# Refining a minibinder against a Bacillota metal-binding protein

The target is a metal-binding protein, or possibly one domain of it, from an unclassified member of the Bacillota. The starting design is a helical minibinder of 64 residues.

Target sequence: MEIFLPDLKVRAGEAASYIFNEKLSECYDDFPDGGNLKLDVSACYRGNSVMISGSLEVEAPAVCSRCLTTFTHYFASEFSDVFTVSKSVPDEETAYALALEIAETMTVKGDYLYLDEYIRQMIILAQEYSPLCRPDCKGICAGCGADLNYESCRCKEKEQAVDVRLLKLKEFGLDN

Starting design: MDREGIEHALRTFAKSRGYDVFSLFRLVKLGIRRARDPEAFLATSIEIAEGFRPELAERLRRLQ

In silico complex, binder last:
């Protein structure tokens, strides 16, 4: 995911818009099971700084933290950050010194700004560590392993057992 | 973001970056700028880093 820097420079600080639609497995080793990324980016260049703002939307495979069902997890985030542009990667000590300052650094390769690492960081910070397949997922019973979304727990008994003869009467009766 | 969310983010990023301390430091700093309570986010990040990356914890204390 790249921005051609000269296009920003000629705009005299006016913002430019960029849309990226990417497969996560093609962009990042972190997502081997696939997923889709949509980015809307607004960028402007002023002095030796670039302002990056916009939104991301991700659809990726996940495992429900309660019922362990595989599902497609959707999440979105907004971002707004300012970077100092640099043509070279600083050494480790210089990099730490710059990171103690307010401004971060974004590296240019040729005439291009590469957003890939920044967006990867945004995705990791936006991703929910305990995703749910549904907001009201009931999960799995720890005792018997039942998926409580579709079955009743088998290991919990009622406080008082119902008389077996009474259950048989209900079975033969037309009660609801 | 709660403690478990911060730990998940740090460990996920560390896994893909081969435990590069500077990259983790930048991730925490970026998280601080997004946090509702930046001081709590940083303090929690330091506690988590002590458990798997003491050098990261040391570097993060310089932000306090």
């Amino acid at each position: 995911m790249e921005i051609f820097l000269p296009d920003l420079k000629v705009r005299a600080g006016e913002a430019a818009s960029y849309i990226f639609n990417e497969k996560l497995s093609e962009c990042y080793d972190d997502f081997p099971d696939g997923g889709n990324l949509k980015l809307d980016v607004s960028a402007c260049y002023r002095g030796n700084s670039v302002m990056i703002s916009g939104s991301l939307e991700v659809e990726a495979p996940a495992v429900c933290s309660r019922c362990l069902t595989t599902f497609t997890h959707y999440f979105a985030s907004e971002f707004s950050d300012v970077f100092t542009v640099s043509k070279s990667v600083p050494d480790e000590e210089t990099a730490y010194a710059l990171a103690l300052e307010i401004a971060e650094t974004m590296t240019v390769k040729g005439d291009y700004l590469y957003l890939d690492e920044y967006i990867r960081q945004m995705i990791i910070l936006a991703q929910e560590y305990s995703p749910l397949c549904r907001p009201d997922c009931k999960g799995i019973c720890a005792g018997c392993g039942a998926d409580l979304n579709y079955e009743s727990c088998r290991c919990k008994e009622k406080e008082q057992a119902v008389d077996v003869r009474l259950l048989k009467l209900k079975e033969f009766g037309l009660d609801n | 973001m709660d403690r478990e969310g911060i730990e998940h983010a740090l460990r996920t990023f560390a896994k893909s970056r081969g435990y590069d301390v500077f990259s983790l430091f930048r991730l925490v700093k970026l998280g601080i700028r997004r946090a509702r309570d930046p001081e709590a986010f940083l303090a929690t990040s330091i506690e988590i880093a002590e458990g798997f990356r003491p050098e990261l914890a040391e570097r993060l204390r310089r932000l306090q």

The binder's first two helices lie against a target helix that carries E117, R120, Q121, M122, I124 and L125. Helix 1 also reaches the loop residue Y129 of the target, while helix 2 extends to the target strand around S77 and D81. Helices 2 and 4 meet a further target patch between A95 and E104.

All structures and binding changes here are computed by a model, and none is measured. Each step alters the baseline, meaning the best design so far, and its substitutions are kept only if they improve on it.

## Step 1: Positions 8, 22 and 63

With H to Y at position 8, F to H at position 22 and L to V at position 63, the binder should bind far less avidly than the baseline. The original side chains rest on target Y129, the A95/Y96/A99 patch and L100, respectively. The variant has no reliable pose, and the loss cannot be assigned to any one substitution.

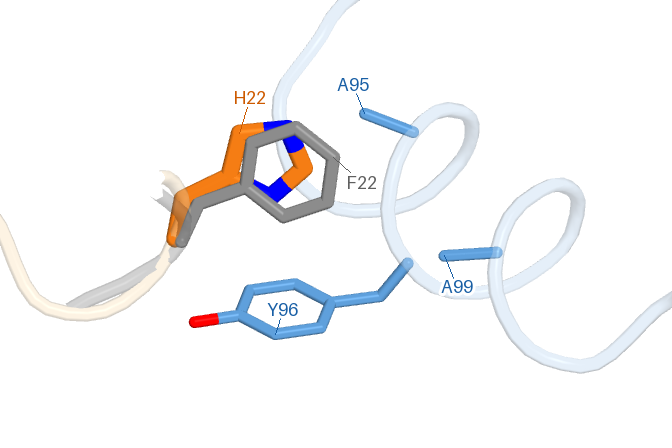
F to H at position 22, overlaid on the earlier pose near target A95, Y96 and A99, with the old side chain gray, the new one orange and target residues blue. Here and below, any dashes link polar atoms that lie close in one sampled model; a bond that most other predictions lack is treated as absent in the text.

## Step 2: Position 59

The model says that R to I at position 59 weakens the interface. In helix 4, R59 lies against the ring of target Y96. Isoleucine is shorter and branches close to the backbone, which may hinder that fit, but the variant's placement is too uncertain to tell.

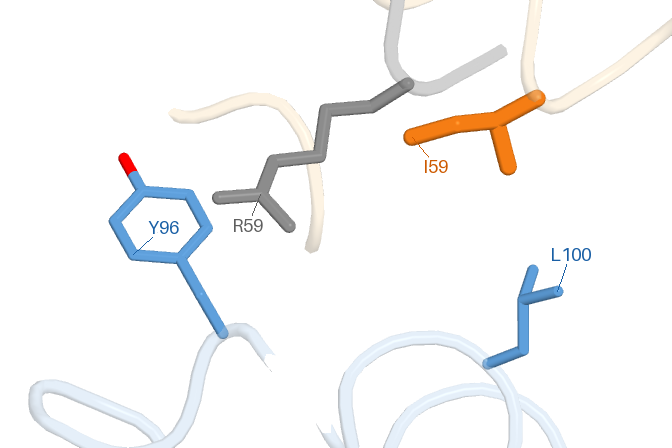
R to I at position 59, with target Y96 and L100.

## Step 3: Position 26

Following R to M at position 26, predicted affinity decreases sharply. R26, in helix 2, forms a salt bridge with target E104, and the variant finds no convincing pose. Methionine offers similar reach without the charge or hydrogen-bond donors, so the polar tip probably matters.

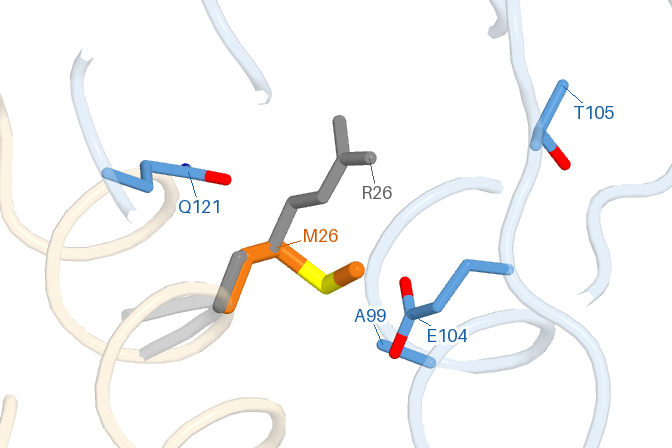
R to M at position 26, overlaid on the earlier pose near target A99, E104, T105 and Q121.

## Step 4: Position 4

In the presence of E to F at position 4, modelled binding appears greatly diminished. E4 leans on target Y129 from the start of helix 1. Pairing two aromatic rings might seem attractive, yet the model cannot place this variant reliably, and the contacts do not say why.

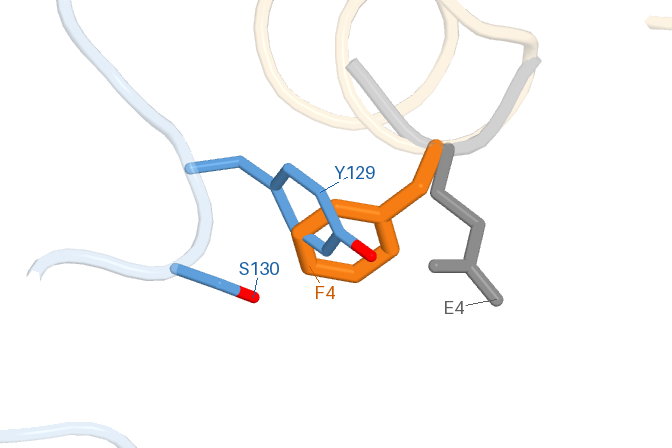
E to F at position 4, overlaid on the earlier pose near target Y129 and S130.

## Step 5: Positions 2, 13 and 59

When you put in D to S at position 2, F to T at position 13 and R to L at position 59, predicted affinity rises. This becomes the baseline.

Position 2 stays clear of the target, and L59 keeps the contact with target Y96. F13 lies across target R120, Q121 and I124, which the smaller T13 only grazes. Helix 2 also adjusts: the S23 backbone hydrogen-bonds to target Q121, F25 moves from target Y96 to L100, and R26 trades its salt bridge for contact with target A103. Removing the ring may let the helices settle differently, though this step isolates no single cause.

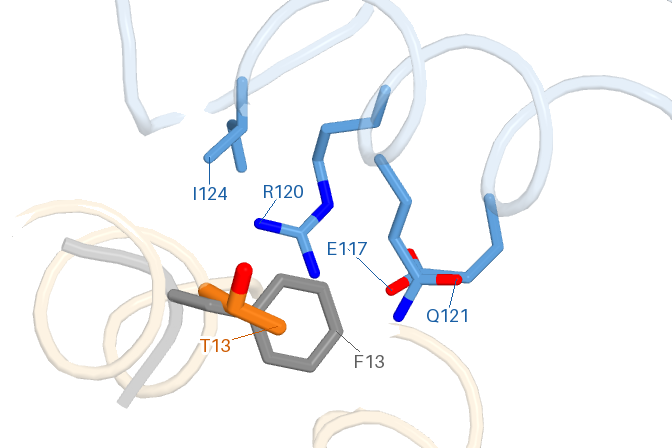
F to T at position 13, with target E117, R120, Q121 and I124.

## Step 6: Position 29

With K to P at position 29, the binder is expected to bind less avidly than the baseline. K29 only brushes target A103 and E104. Proline sits against A103, and binder T12 and R62 gain contacts with target R120 and Y96. Proline lacks the backbone hydrogen that a helix needs, however, so strain in helix 2 may outweigh these gains.

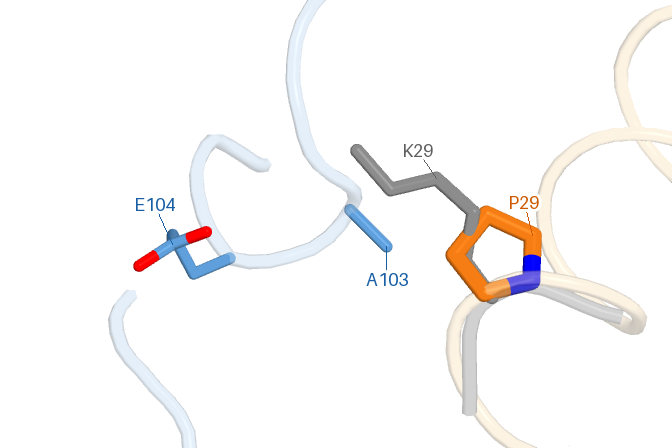
K to P at position 29, with target A103 and E104.

## Step 7: Positions 4, 13 and 24

According to the model, E to Y at position 4, T to V at position 13 and L to W at position 24 together weaken the interface severely. No dependable pose emerges. The ring replacing E4 beside target Y129 echoes step 4, but valine also removes a hydroxyl near target R120 and Q121, and tryptophan adds bulk at a position with no lasting target contact.

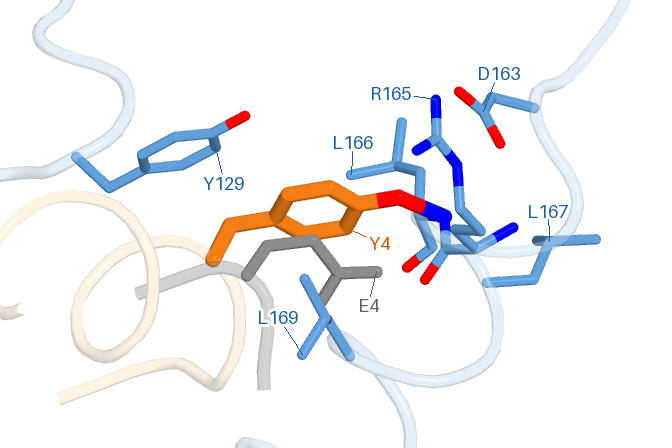
E to Y at position 4, with target Y129, D163, R165, L166, L167 and L169.

## Step 8: Positions 8, 9 and 12

After H to F at position 8, A to V at position 9 and T to S at position 12, computed affinity decreases. F8 keeps the contact with target Y129. V9 presses on target I124 more fully than alanine does, but S12 lets go of it. Binder M1, S16 and R26 also lose contacts, including the S16 hydrogen bond to target R120. The added packing apparently fails to make up for these losses.

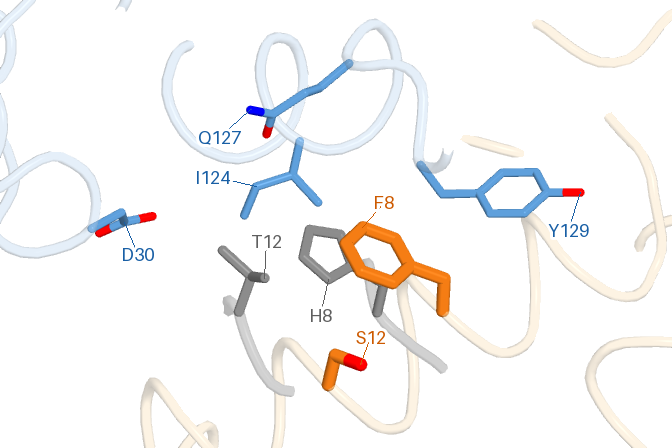
H to F at position 8 and T to S at position 12, with target D30, I124, Q127 and Y129.

## Step 9: Positions 12, 30 and 34

Given T to V at position 12, L to F at position 30 and R to N at position 34, predicted binding appears diminished. V12 still meets target I124, and F30 extends leucine's coverage of target Y118 and M122 to Q121 and L125. R34 hydrogen-bonds to target S77 while lying along M122 and L125, and the shorter asparagine does neither. That lost reach is a plausible cause, though not an isolated one.

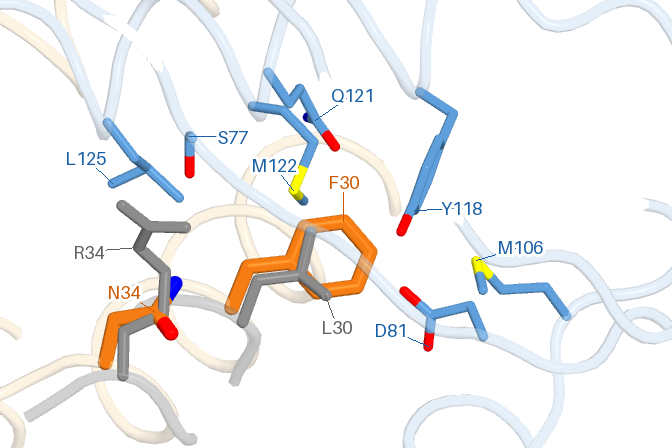
L to F at position 30 and R to N at position 34, with target S77, D81, M106, Y118, Q121, M122 and L125.

## Step 10: Positions 12, 25 and 26

Introduce T to Y at position 12, F to W at position 25 and R to E at position 26, and predicted affinity falls steeply. The variant has no trustworthy pose. Larger rings may crowd target I124 beside position 12, or target L100 and A103 beside position 25. Glutamate also reverses the charge of R26, which in this baseline hydrogen-bonds to target Q121.

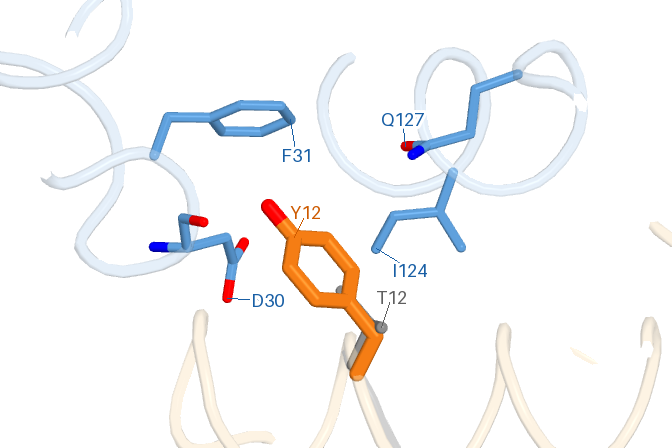
T to Y at position 12, overlaid on the earlier pose near target D30, F31, I124 and Q127.

## Step 11: Position 22

The binder with F to R at position 22 should bind about as avidly as the baseline, which therefore stays. F22 rests on target Y96, whereas R22 lies against target E101, and binder R26 shifts from target A103 to T105. Such different side chains performing alike suggests that this ring contact is dispensable.

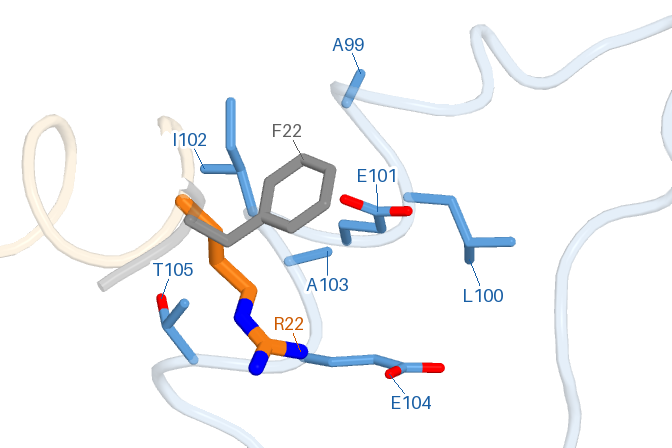
F to R at position 22, with target residues A99 through T105.

## Step 12: Position 2

The model finds that S to D at position 2 strengthens the interface. This return to the starting residue becomes the baseline. Neither side chain holds on to the target, and binder R26 loses its contact with target A103, so the contacts do not explain the gain. Aspartate often stabilizes the start of a helix and may do so here.

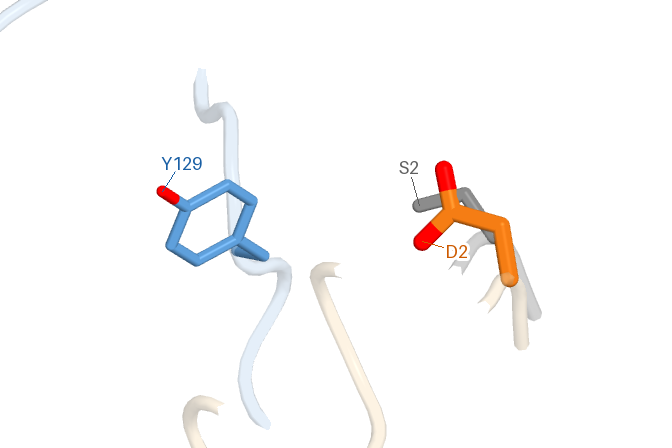
S to D at position 2, with target Y129.

## Step 13: Position 33

With R to L at position 33, expected affinity decreases greatly relative to the baseline. R33 reaches from helix 2 to form a salt bridge with D81 on the target strand. Leucine cannot pair with that charge, which may be why the model finds no secure placement.

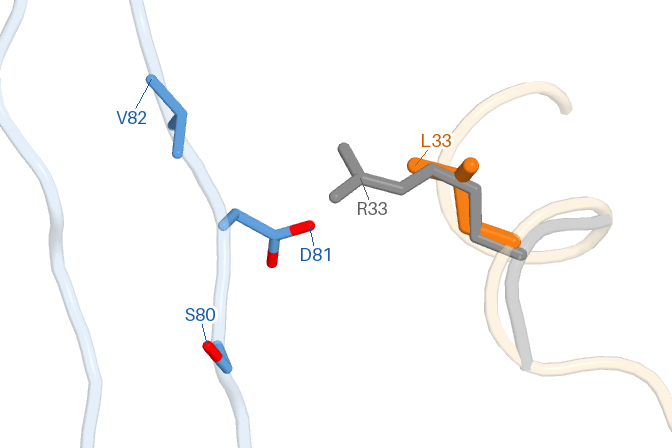
R to L at position 33, overlaid on the earlier pose near target S80, D81 and V82.

## Step 14: Positions 26, 27 and 29

In the presence of R to L at position 26, L to V at position 27 and K to W at position 29, modelled binding appears much weaker. In the baseline, R26 hydrogen-bonds to the target backbone at A103 and T105, L27 covers target Q121 and L125, and K29 pairs with target E104. The variant drops both charges and shortens the central side chain. With its pose unresolved, their separate effects are unknown.

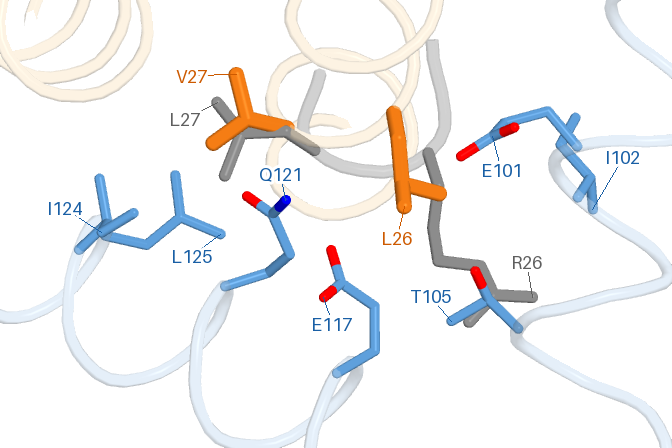
R to L at position 26 and L to V at position 27, with target E101, I102, T105, E117, Q121, I124 and L125.

## Step 15: Position 13

When you put T to D at position 13 into the binder, predicted affinity rises markedly, giving a new baseline. T13 only skims target R120 and I124. D13 forms a salt bridge with R120 and a hydrogen bond with target Q121. Binder R17 now also lies against R120, and S23 gains a further hydrogen bond to Q121.

Binder F22, F25 and K29 lose contacts with target A95, A99 and E104, evidently at a tolerable cost. A short acidic side chain seems to suit the charged and polar groups here better than threonine or the original phenylalanine.

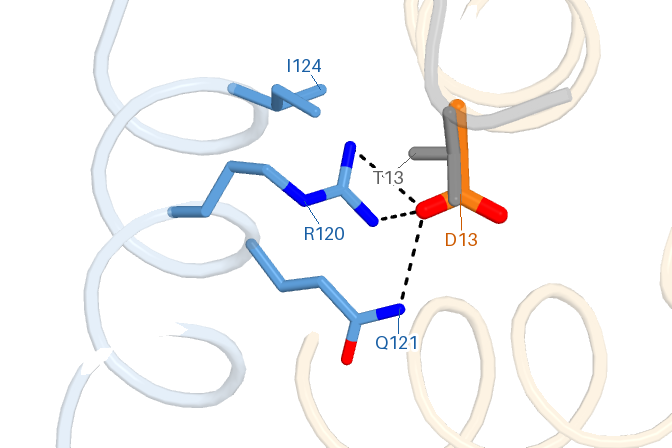
T to D at position 13, with target R120, Q121 and I124.

## Step 16: Positions 9, 16 and 23

Carrying A to G at position 9, S to A at position 16 and S to E at position 23, the binder should bind far less avidly. No reliable pose remains. Alanine cannot make the S16 hydrogen bonds to target D30 and R120, and glutamate may be too long to replace S23 at target Q121. Glycine could also loosen helix 1 where A9 approaches target I124 and L125.

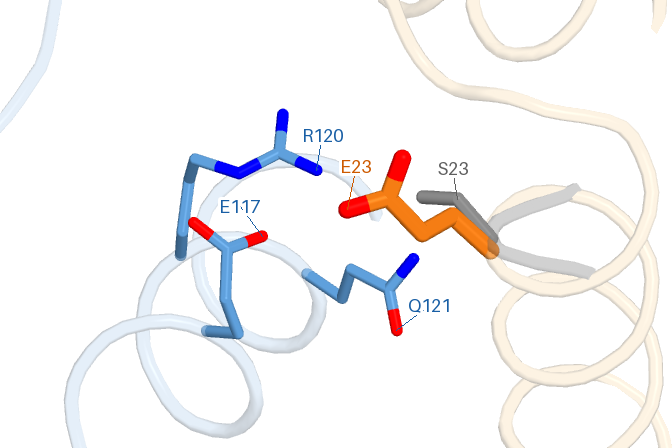
S to E at position 23, overlaid on the earlier pose near target E117, R120 and Q121.

## Step 17: Positions 8, 31 and 34

The model says that H to I at position 8, G to V at position 31 and R to Q at position 34 greatly weaken the interface. The variant's placement is uncertain. It removes the ring beside target Y129 and adds bulk where G31 skirts target L125. As in step 9, it also gives up the arginine spanning target S77, M122 and L125. Any of these could contribute.

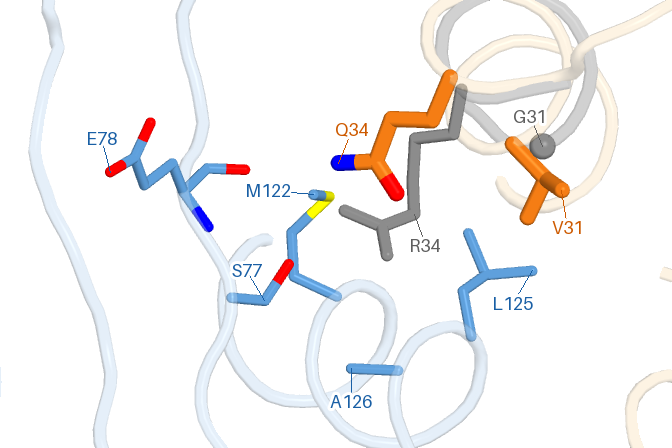
R to Q at position 34 and G to V at position 31, overlaid on the earlier pose near target S77, E78, M122, L125 and A126.

## Step 18: Position 5

Following G to E at position 5, computed affinity decreases sharply. G5 lightly touches target Y129, while E5 makes no lasting contact and the binder changes pose. Binder M1 and R34 leave target L125, and S16 loses its hydrogen bond to target R120. Glycine may be what allows helix 1 to approach so closely.

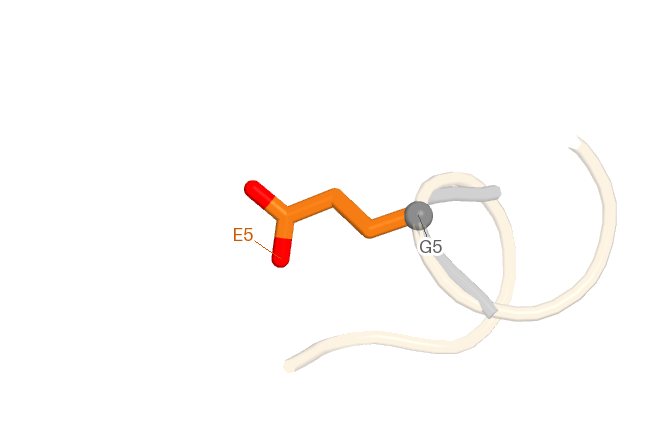
G to E at position 5, with the old binder overlaid on the new pose and no target residue near enough to draw.

## Step 19: Position 27

With L to A at position 27, predicted binding appears greatly diminished. L27 nestles against target Q121, I124 and L125 in the middle of the interface, and the variant has no convincing pose. Alanine probably leaves this largely hydrophobic surface uncovered.

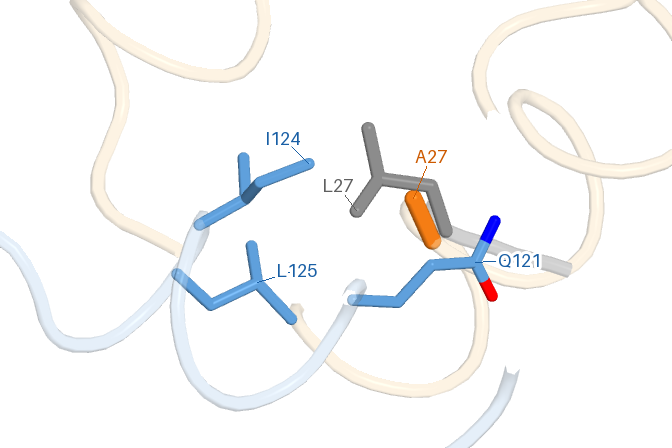
L to A at position 27, overlaid on the earlier pose near target Q121, I124 and L125.

## The final design

The best design is the baseline from step 15. It differs from the start by F to D at position 13 and R to L at position 59. Its interface is modelled with confidence, and it is predicted to bind far better than the starting design.

Final sequence: MDREGIEHALRTDAKSRGYDVFSLFRLVKLGIRRARDPEAFLATSIEIAEGFRPELAELLRRLQ

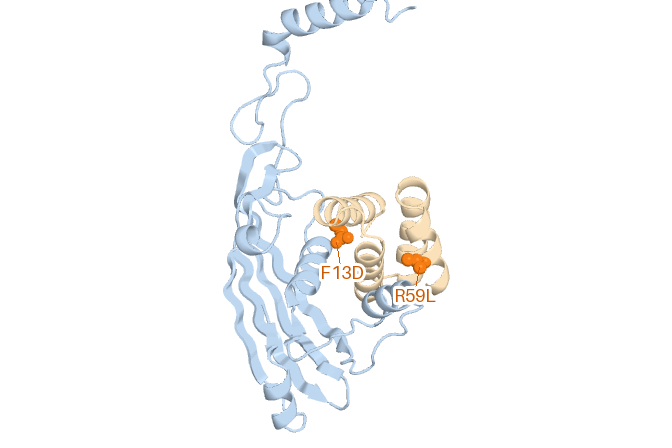
The final complex, with the target pale blue, the binder pale orange and the side chains that differ from the start shown as orange spheres.

## What this target wants from a binder

The predictions favor polar partners for target R120 and Q121. Aspartate at binder position 13 has the clearest support. Around it, S16, S23 and R26 supply hydrogen bonds, and R17 pairs with target E117.

Next to this network, the predictions favor hydrophobic cover, with binder L27 over target I124 and L125, and L30 over target M106, Y118 and M122. Binder M1 and T12 extend that cover, while E4 and H8 rest on target Y129. At the strand, they favor long, basic side chains: R33 for target D81, and R34 to reach target S77 across M122 and L125. Target Y96 seems less important, since the final design has no steady contact with it.

The predictions argue against shrinking L27, replacing R26 or R33 with a hydrophobic residue, or placing an aromatic ring at position 4, glutamate at position 5 or proline at position 29. They also favor aspartate over serine at position 2, even though it makes no lasting contact with the target.